Biochemist: The target is a DUF1798 family protein from Planococcaceae.

Its sequence is: MTVRELSSTLYDECGKCLDRFYEMRELDAVADFYEDVKPYADIWHGKINEWQKESLLYIQQERPKYVHKPQIDTAAEGMTQFFVQSFYKETSKKRFIQTIQAAQYTLQTFIMAIDEKSKKHD

The starting nanobody is: EVQLVESGGGLVQPGGSLRLSCAASGRTLSNYNMAWYRQAPGKGRELVAGISDAGSTLYADSVKGRFTISRDNAKNTLYLQMNSLRPEDTAVYYCVASFIGLRLLARLGGGATGYWGQGTLVTVSS

Here is the predicted structure of the unmutated complex.
């Protein structure tokens, strides 16, 4: 997957995290770590790690104006945590929502920067 | 909010086939994990088949090899192809949309609280 495709995929999953959190609470559901959470986390932590690596390489080469290493690292750290937190009804709601919104802002800004550079090369 | 309407149920002889449809309105199905549940007379609801938003599928052991779940996101419709039907497949079949994973949905049994349709009756009898 390209860095743009990875960014878009992660943006969409960020949006689903809030919905999952509320559904788990509505159902009063208890996720099993080995059956429910770990298979999900193994997949998505892998995608976050690939995205972080490819994003930093992209930034080093293309030097986009509004996206830098700290924002990439912060978004990766946040997603690593809140993708898992979305399964647990006990997660602190305010911090959870704020972290999701921050990651989505970084991803959206990065996608826009990639698209701007792509137009330049065409 | 999504609204779901099942159709395609009916009376069929053992060994016959039916195709159930679940039409959605209000929202697109592409963001949901989707499932078919059934409830036989006097029994609880059980998950029959599920399909994730990424296209992965899950089937109850009792229907593997006979039933096929699919979705057409362009038509906003979920399908269940039922072949080699047996009398024990007689039930009301329900369409469900949810944001939780298919394995958790299956483990909750009939307790899932996602969006449900009205149901469509399948009767398998000679």
């Amino acid at each position: 997957m390209t860095v743009r495709e990875l960014s878009s995929t992660l943006y969409d999953e960020c949006g689903k995290c809030l919905d999952r959190f509320y559904e788990m609470r509505e159902l009063d559901a208890v996720a099993d770590f080995y059956e429910d959470v770990k298979p999900y986390a193994d997949i998505w932590h892998g995608k976050i790690n690939e995205w972080q690596k490819e994003s930093l390489l992209y930034i080093q080469q293309e030097r986009p104006k509004y996206v830098h290493k700290p924002q990439i690292d912060t978004a990766a750290e946040g997603m690593t945590q809140f993708f898992v937190q979305s399964f647990y009804k006990e997660t602190s709601k305010k911090r959870f929502i704020q972290t999701i919104q921050a990651a989505q802002y970084t991803l959206q800004t990065f996608i826009m920067a990639i698209d701007e550079k792509s137009k330049k090369h065409d | 909010e999504v609204q779901l309407v099942e159709s395609g149920g009916g009376l069929v002889q053992p060994g016959g086939s039916l195709r159930l449809s679940c039409a959605a309105s209000g929202r697109t199905l592409s963001n949901y994990n989707m499932a078919w549940y059934r409830q036989a007379p006097g029994k609880g609801r059980e998950l029959v088949a599920g399909i994730s938003d990424a296209g992965s599928t899950l089937y109850a052991d009792s229907v593997k090899g006979r039933f096929t779940i699919s979705r057409d996101n362009a038509k906003n419709t979920l399908y269940l192809q039922m072949n080699s039907l047996r009398p024990e497949d007689t039930a009301v079949y329900y369409c469900v949309a949810s944001f939780i994973g298919l394995r958790l949905l299956a483990r909750l049994g009939g307790g899932a609280t996602g969006y449900w349709g009205q149901g469509t009756l399948v009767t398998v009898s000679s």

All structures and changes in binding here are predictions, not measurements.

What do the binder mutations N31Y and G111R do?

Structural biologist: Predicted affinity increases greatly, and this becomes the template for further mutations. In CDR1, N31 only grazes target K16, whereas tyrosine packs against it, makes a backbone hydrogen bond with it and hydrogen-bonds to target D19. In CDR3, R111 reaches the backbone of target L27 with a hydrogen bond that glycine lacks. Either mutation could contribute.

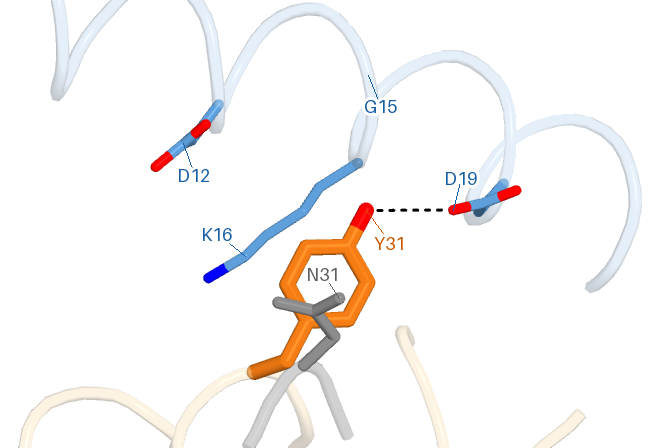
N31Y is shown with the old side chain gray, the new one orange and target D12, G15, K16 and D19 blue. Dashes in these pictures mark polar contacts in a single prediction; only those that persist from model to model count as bonds in the text.

Biochemist: What about I100V and T113H, both in CDR3?

Structural biologist: The calculation disfavors them. Valine still lies against target E23 and M24, and histidine adds target E26 to threonine's contact with L27. Valine may fill the space less well, but the contacts give no clear explanation.

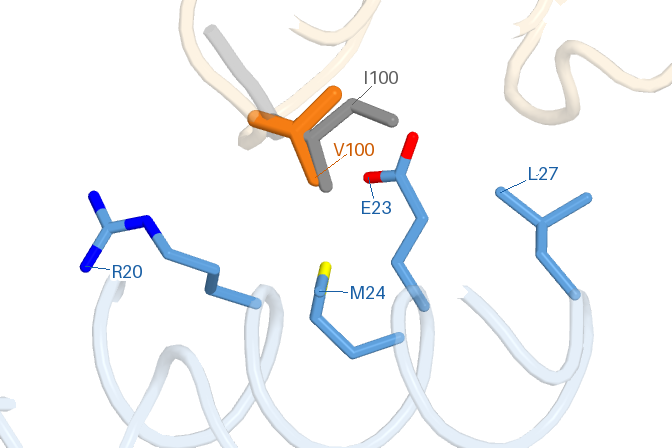
I100V appears beside target R20, E23, M24 and L27.

Biochemist: And reverting with Y31N while adding T113Y?

Structural biologist: That design is far less likely to bind, by the model, which cannot place it reliably. Giving up Y31's hold on target K16 and D19 is a plausible cause, though a bulky ring beside target L27 may also matter.

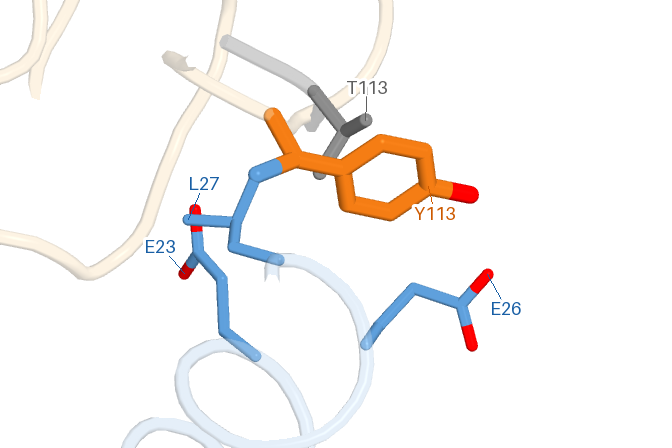
T113Y is drawn with target E23, E26 and L27.

Biochemist: How does the trial with L29I and R111G fare?

Structural biologist: It is predicted to be neutral, so the template stays. Binder position 29, in CDR1, makes no lasting contact either way. Glycine loses the hydrogen bond to target L27, while binder L108 and T113 pick up target A29 and E26, respectively. This suggests that Y31 supplies most of the earlier gain.

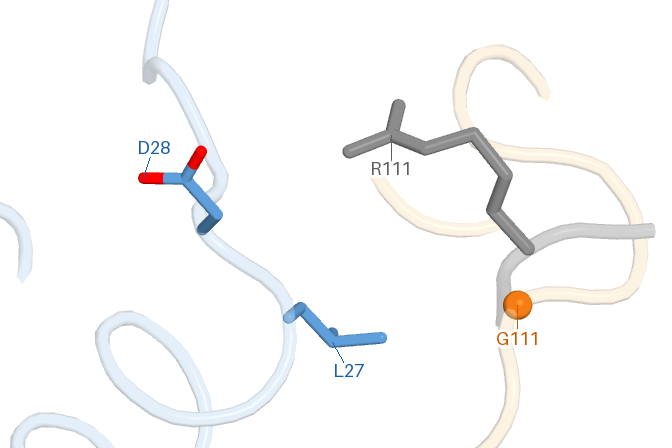
R111G is shown near target L27 and D28.

Biochemist: What happens with R111H and T113I?

Structural biologist: The modelled interface deteriorates. Histidine loses arginine's hydrogen bond to target L27, while isoleucine touches target E26 as well as L27. Since glycine tolerates losing that bond, its loss alone is an unlikely explanation.

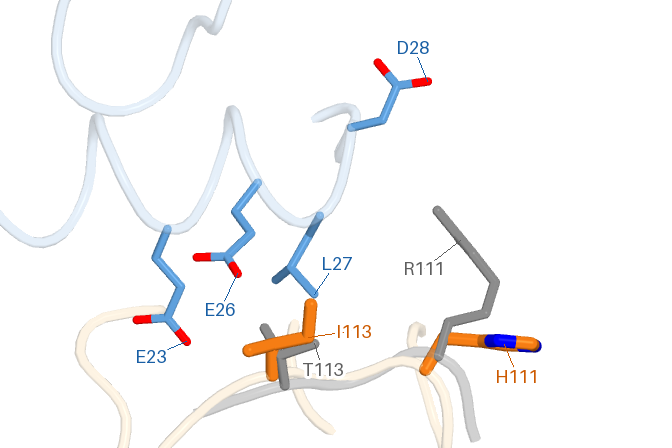
T113I and R111H appear with target E23, E26, L27 and D28.

Biochemist: And D53F in CDR2, with R107H in CDR3?

Structural biologist: Predicted affinity decreases sharply, and no dependable pose emerges. In the template, D53 forms a salt bridge with target K16, and R107 pairs with target E35 and D36. Both mutations remove a complementary charge, which may explain the drop.

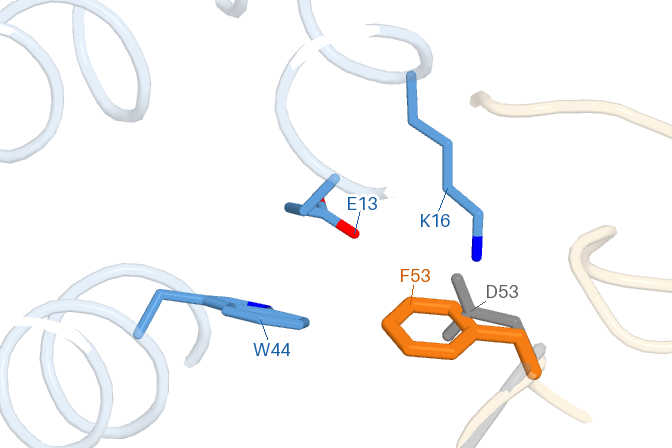
D53F is overlaid on the template's pose beside target E13, K16 and W44.

Biochemist: Suppose Y31N comes with I100L?

Structural biologist: The pair is predicted to be deleterious. Leucine keeps isoleucine's packing against target E23 and M24, but asparagine gives up tyrosine's hydrogen bonds and hardly reaches target K16. Binder F99 also loses target R20, and R107 loses target E35. Suspicion again falls on removing Y31.

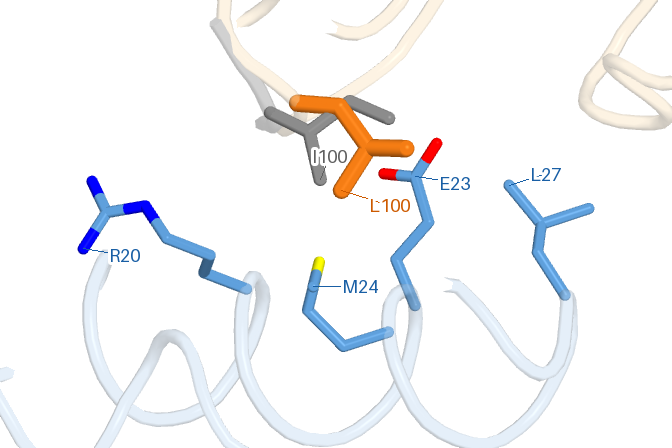
I100L is drawn among target R20, E23, M24 and L27.

Biochemist: What of L104V with T113H?

Structural biologist: They are strongly disfavored by the calculation, leaving the binder's placement uncertain. In the template's CDR3, L104 rests on target M24 and T113 on target L27. Valine may be too short for that hydrophobic contact, although T113H also appears in an earlier disfavored pair.

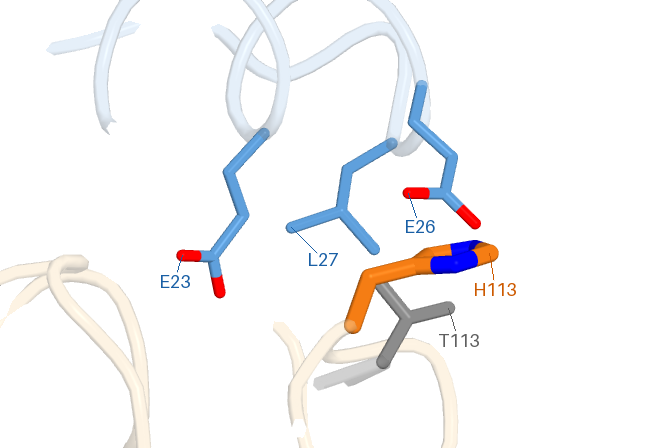
T113H is superimposed on the template's pose near target E23, E26 and L27.

Biochemist: How about R107H with G114K?

Structural biologist: Predicted affinity is essentially unchanged, and the template stands. Histidine loses the salt bridges to target E35 and D36, but binder R103 takes over E35 and L104 gains target A31 and D36, perhaps compensating. Position 114, in CDR3, trades a faint touch on target E23 for one on E26. This implicates D53F in the earlier drop with R107H.

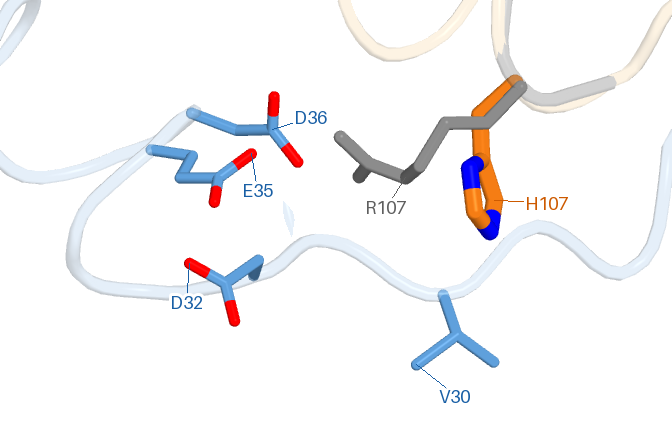
R107H is shown beside target V30, D32, E35 and D36.

Biochemist: And I100L together with G114Y?

Structural biologist: The modelled interface improves, giving a new template. Leucine retains target E23 and M24, while tyrosine lies against target E23 and E26, offering a broad surface that glycine lacks. Binder R103 replaces R107 at target E35, and T113 loosens from target L27. The ring is the likelier contributor, but neither mutation is tested alone.

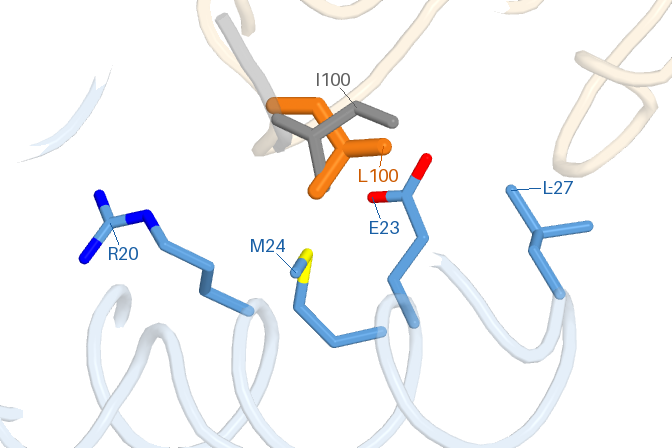
I100L appears with target R20, E23, M24 and L27.

Biochemist: What do F99K and Y114N do?

Structural biologist: By the model, binding becomes much less likely, with no trustworthy pose. Two CDR3 rings disappear: F99, which packs against target K16, D19 and R20, and Y114, which covers target E23 and E26. Lysine may also be repelled by the two basic target residues.

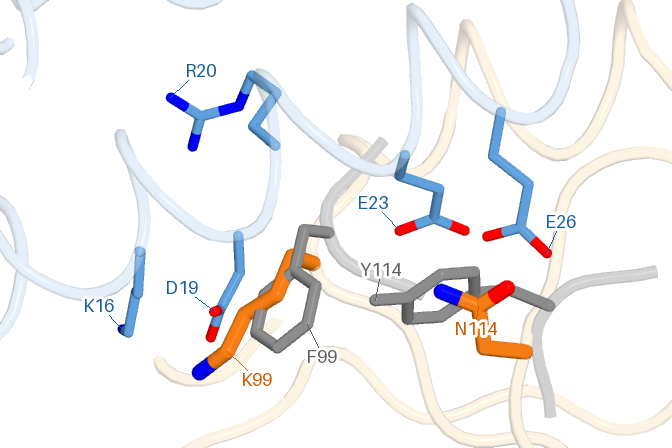
F99K and Y114N are drawn with target K16, D19, R20, E23 and E26.

Biochemist: What comes of R103K and T113L?

Structural biologist: They are predicted to be beneficial, and both enter the template. Lysine preserves arginine's salt bridge to target E35, and leucine, like threonine, only brushes target L27. These unchanged contacts do not explain the gain.

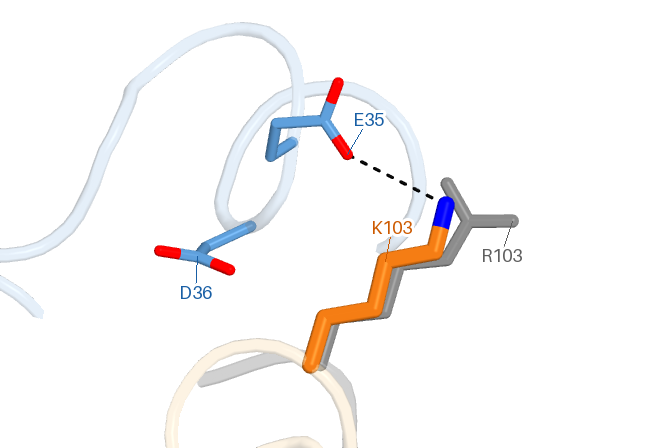
R103K is shown near target E35 and D36.

Biochemist: And the trial with D53E and R111Y?

Structural biologist: Predicted affinity decreases. Glutamate keeps the salt bridge to target K16 and remains near the like charge of target E13. Tyrosine loses the hydrogen bond to target L27, and binder Y31 loses its backbone bond with K16. The longer acid might disturb that neighborhood, but the effects cannot be separated.

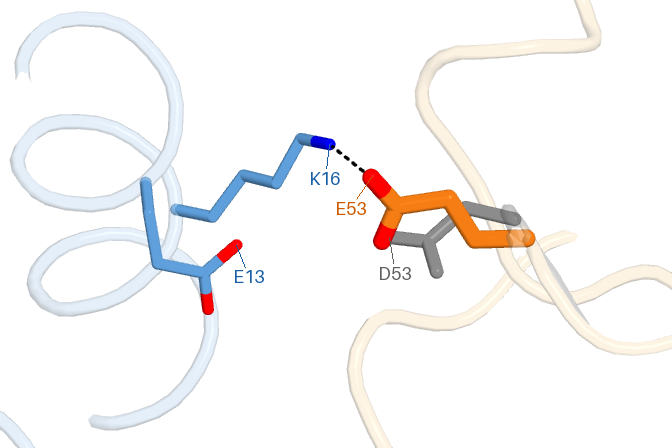
D53E appears beside target E13 and K16.

Biochemist: How do F99R and R111I compare with the template?

Structural biologist: They are disfavored by the calculation. R99 retains phenylalanine's packing against target K16, D19 and R20, but brings positive charge close to two of them, probably at a cost. Isoleucine drops the hydrogen bond to target L27. Binder R27 gains a salt bridge with target D19, while Y31's backbone bond with target K16 and L104's contact with target D36 disappear.

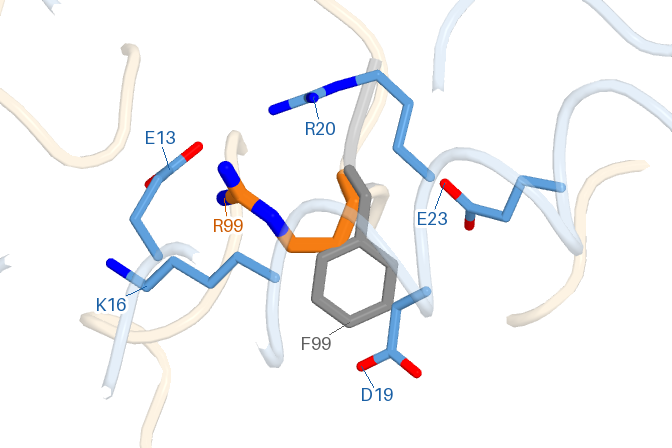
F99R is drawn among target E13, K16, D19, R20 and E23.

Biochemist: What about D53Y and Y114W?

Structural biologist: The modelled interface deteriorates severely, and the binder has no well-defined position. Tyrosine cannot replace D53's salt bridge to target K16, and tryptophan may fit poorly where Y114 meets target E23, E26 and L27.

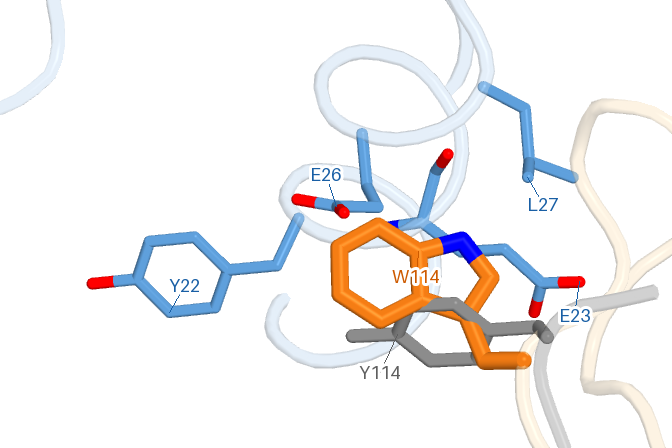
Y114W is laid onto the template's pose beside target Y22, E23, E26 and L27.

Biochemist: And S98L with L104Y, both in CDR3?

Structural biologist: These are predicted to be highly deleterious, with no reliable docking. Leucine lacks the hydroxyl with which S98 hydrogen-bonds to target E23, and tyrosine may crowd L104's place against target M24 and D36.

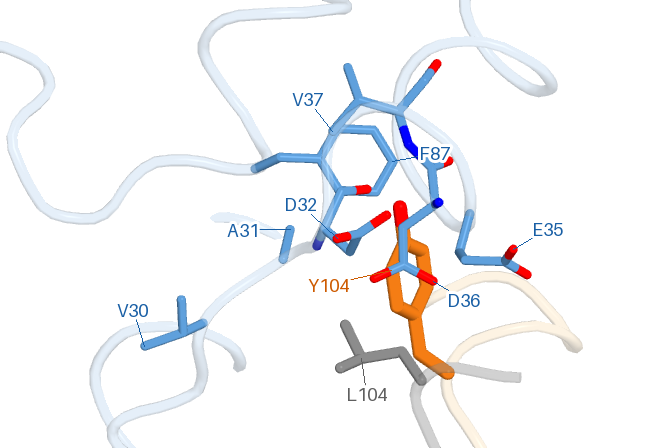
L104Y is overlaid on the template's pose near target residues including A31, E35, D36 and F87.

Biochemist: What happens when D53F accompanies F99H?

Structural biologist: Predicted affinity decreases steeply. F53 gives up the salt bridge and only skims target E13, K16 and W44. H99 keeps the backbone hydrogen bonds and adds a hydrogen bond to target D19, but stops packing against R20. Binder R111 also loses its bond to target L27. Every aromatic tried at position 53 accompanies a large drop, suggesting that aspartate matters.

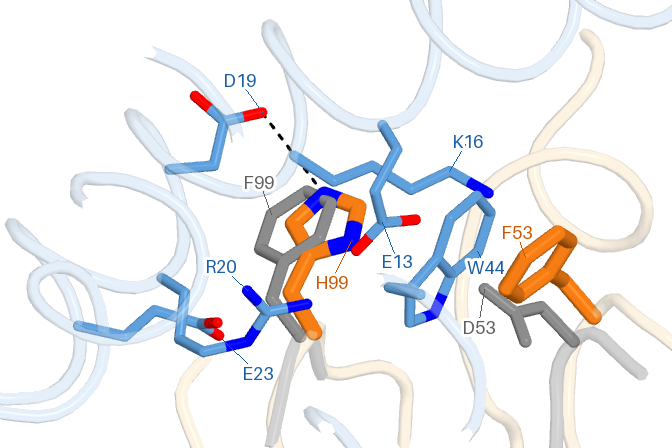
F99H and D53F appear with target E13, K16, D19, R20, E23 and W44.

Biochemist: Which design comes out best overall?

Structural biologist: The template carrying N31Y, I100L, R103K, G111R, T113L and G114Y. Its interface is confidently modelled, and its predicted affinity is far above that of the start.

Its sequence is: EVQLVESGGGLVQPGGSLRLSCAASGRTLSYYNMAWYRQAPGKGRELVAGISDAGSTLYADSVKGRFTISRDNAKNTLYLQMNSLRPEDTAVYYCVASFLGLKLLARLGGRALYYWGQGTLVTVSS

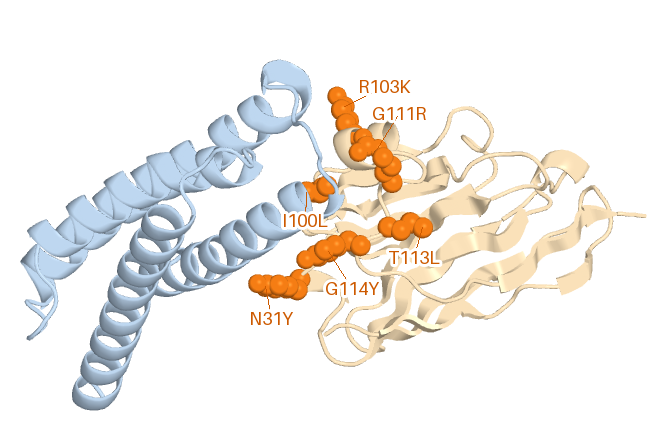
The final complex has the target pale blue, the binder pale orange and side chains that differ from the start as orange spheres.

Biochemist: So what does this target want from a binder?

Structural biologist: Around target K16, D19 and R20, the predictions favor aromatic Y31 and F99, with the short acid D53 pairing with K16. Along target E23, M24, E26 and L27, they favor a small hydrogen-bonding S98, leucines at 100 and 104, and tyrosine at 114. Basic residues at binder 103 and 107 complement target E35 and D36, although R107, like R111, appears replaceable in some settings.

The predictions argue against removing Y31, placing a ring at 53 or putting positive charge at 99, and more tentatively against enlarging 98 or resizing 104. Because the mutations all come in pairs, each single-position preference remains an inference.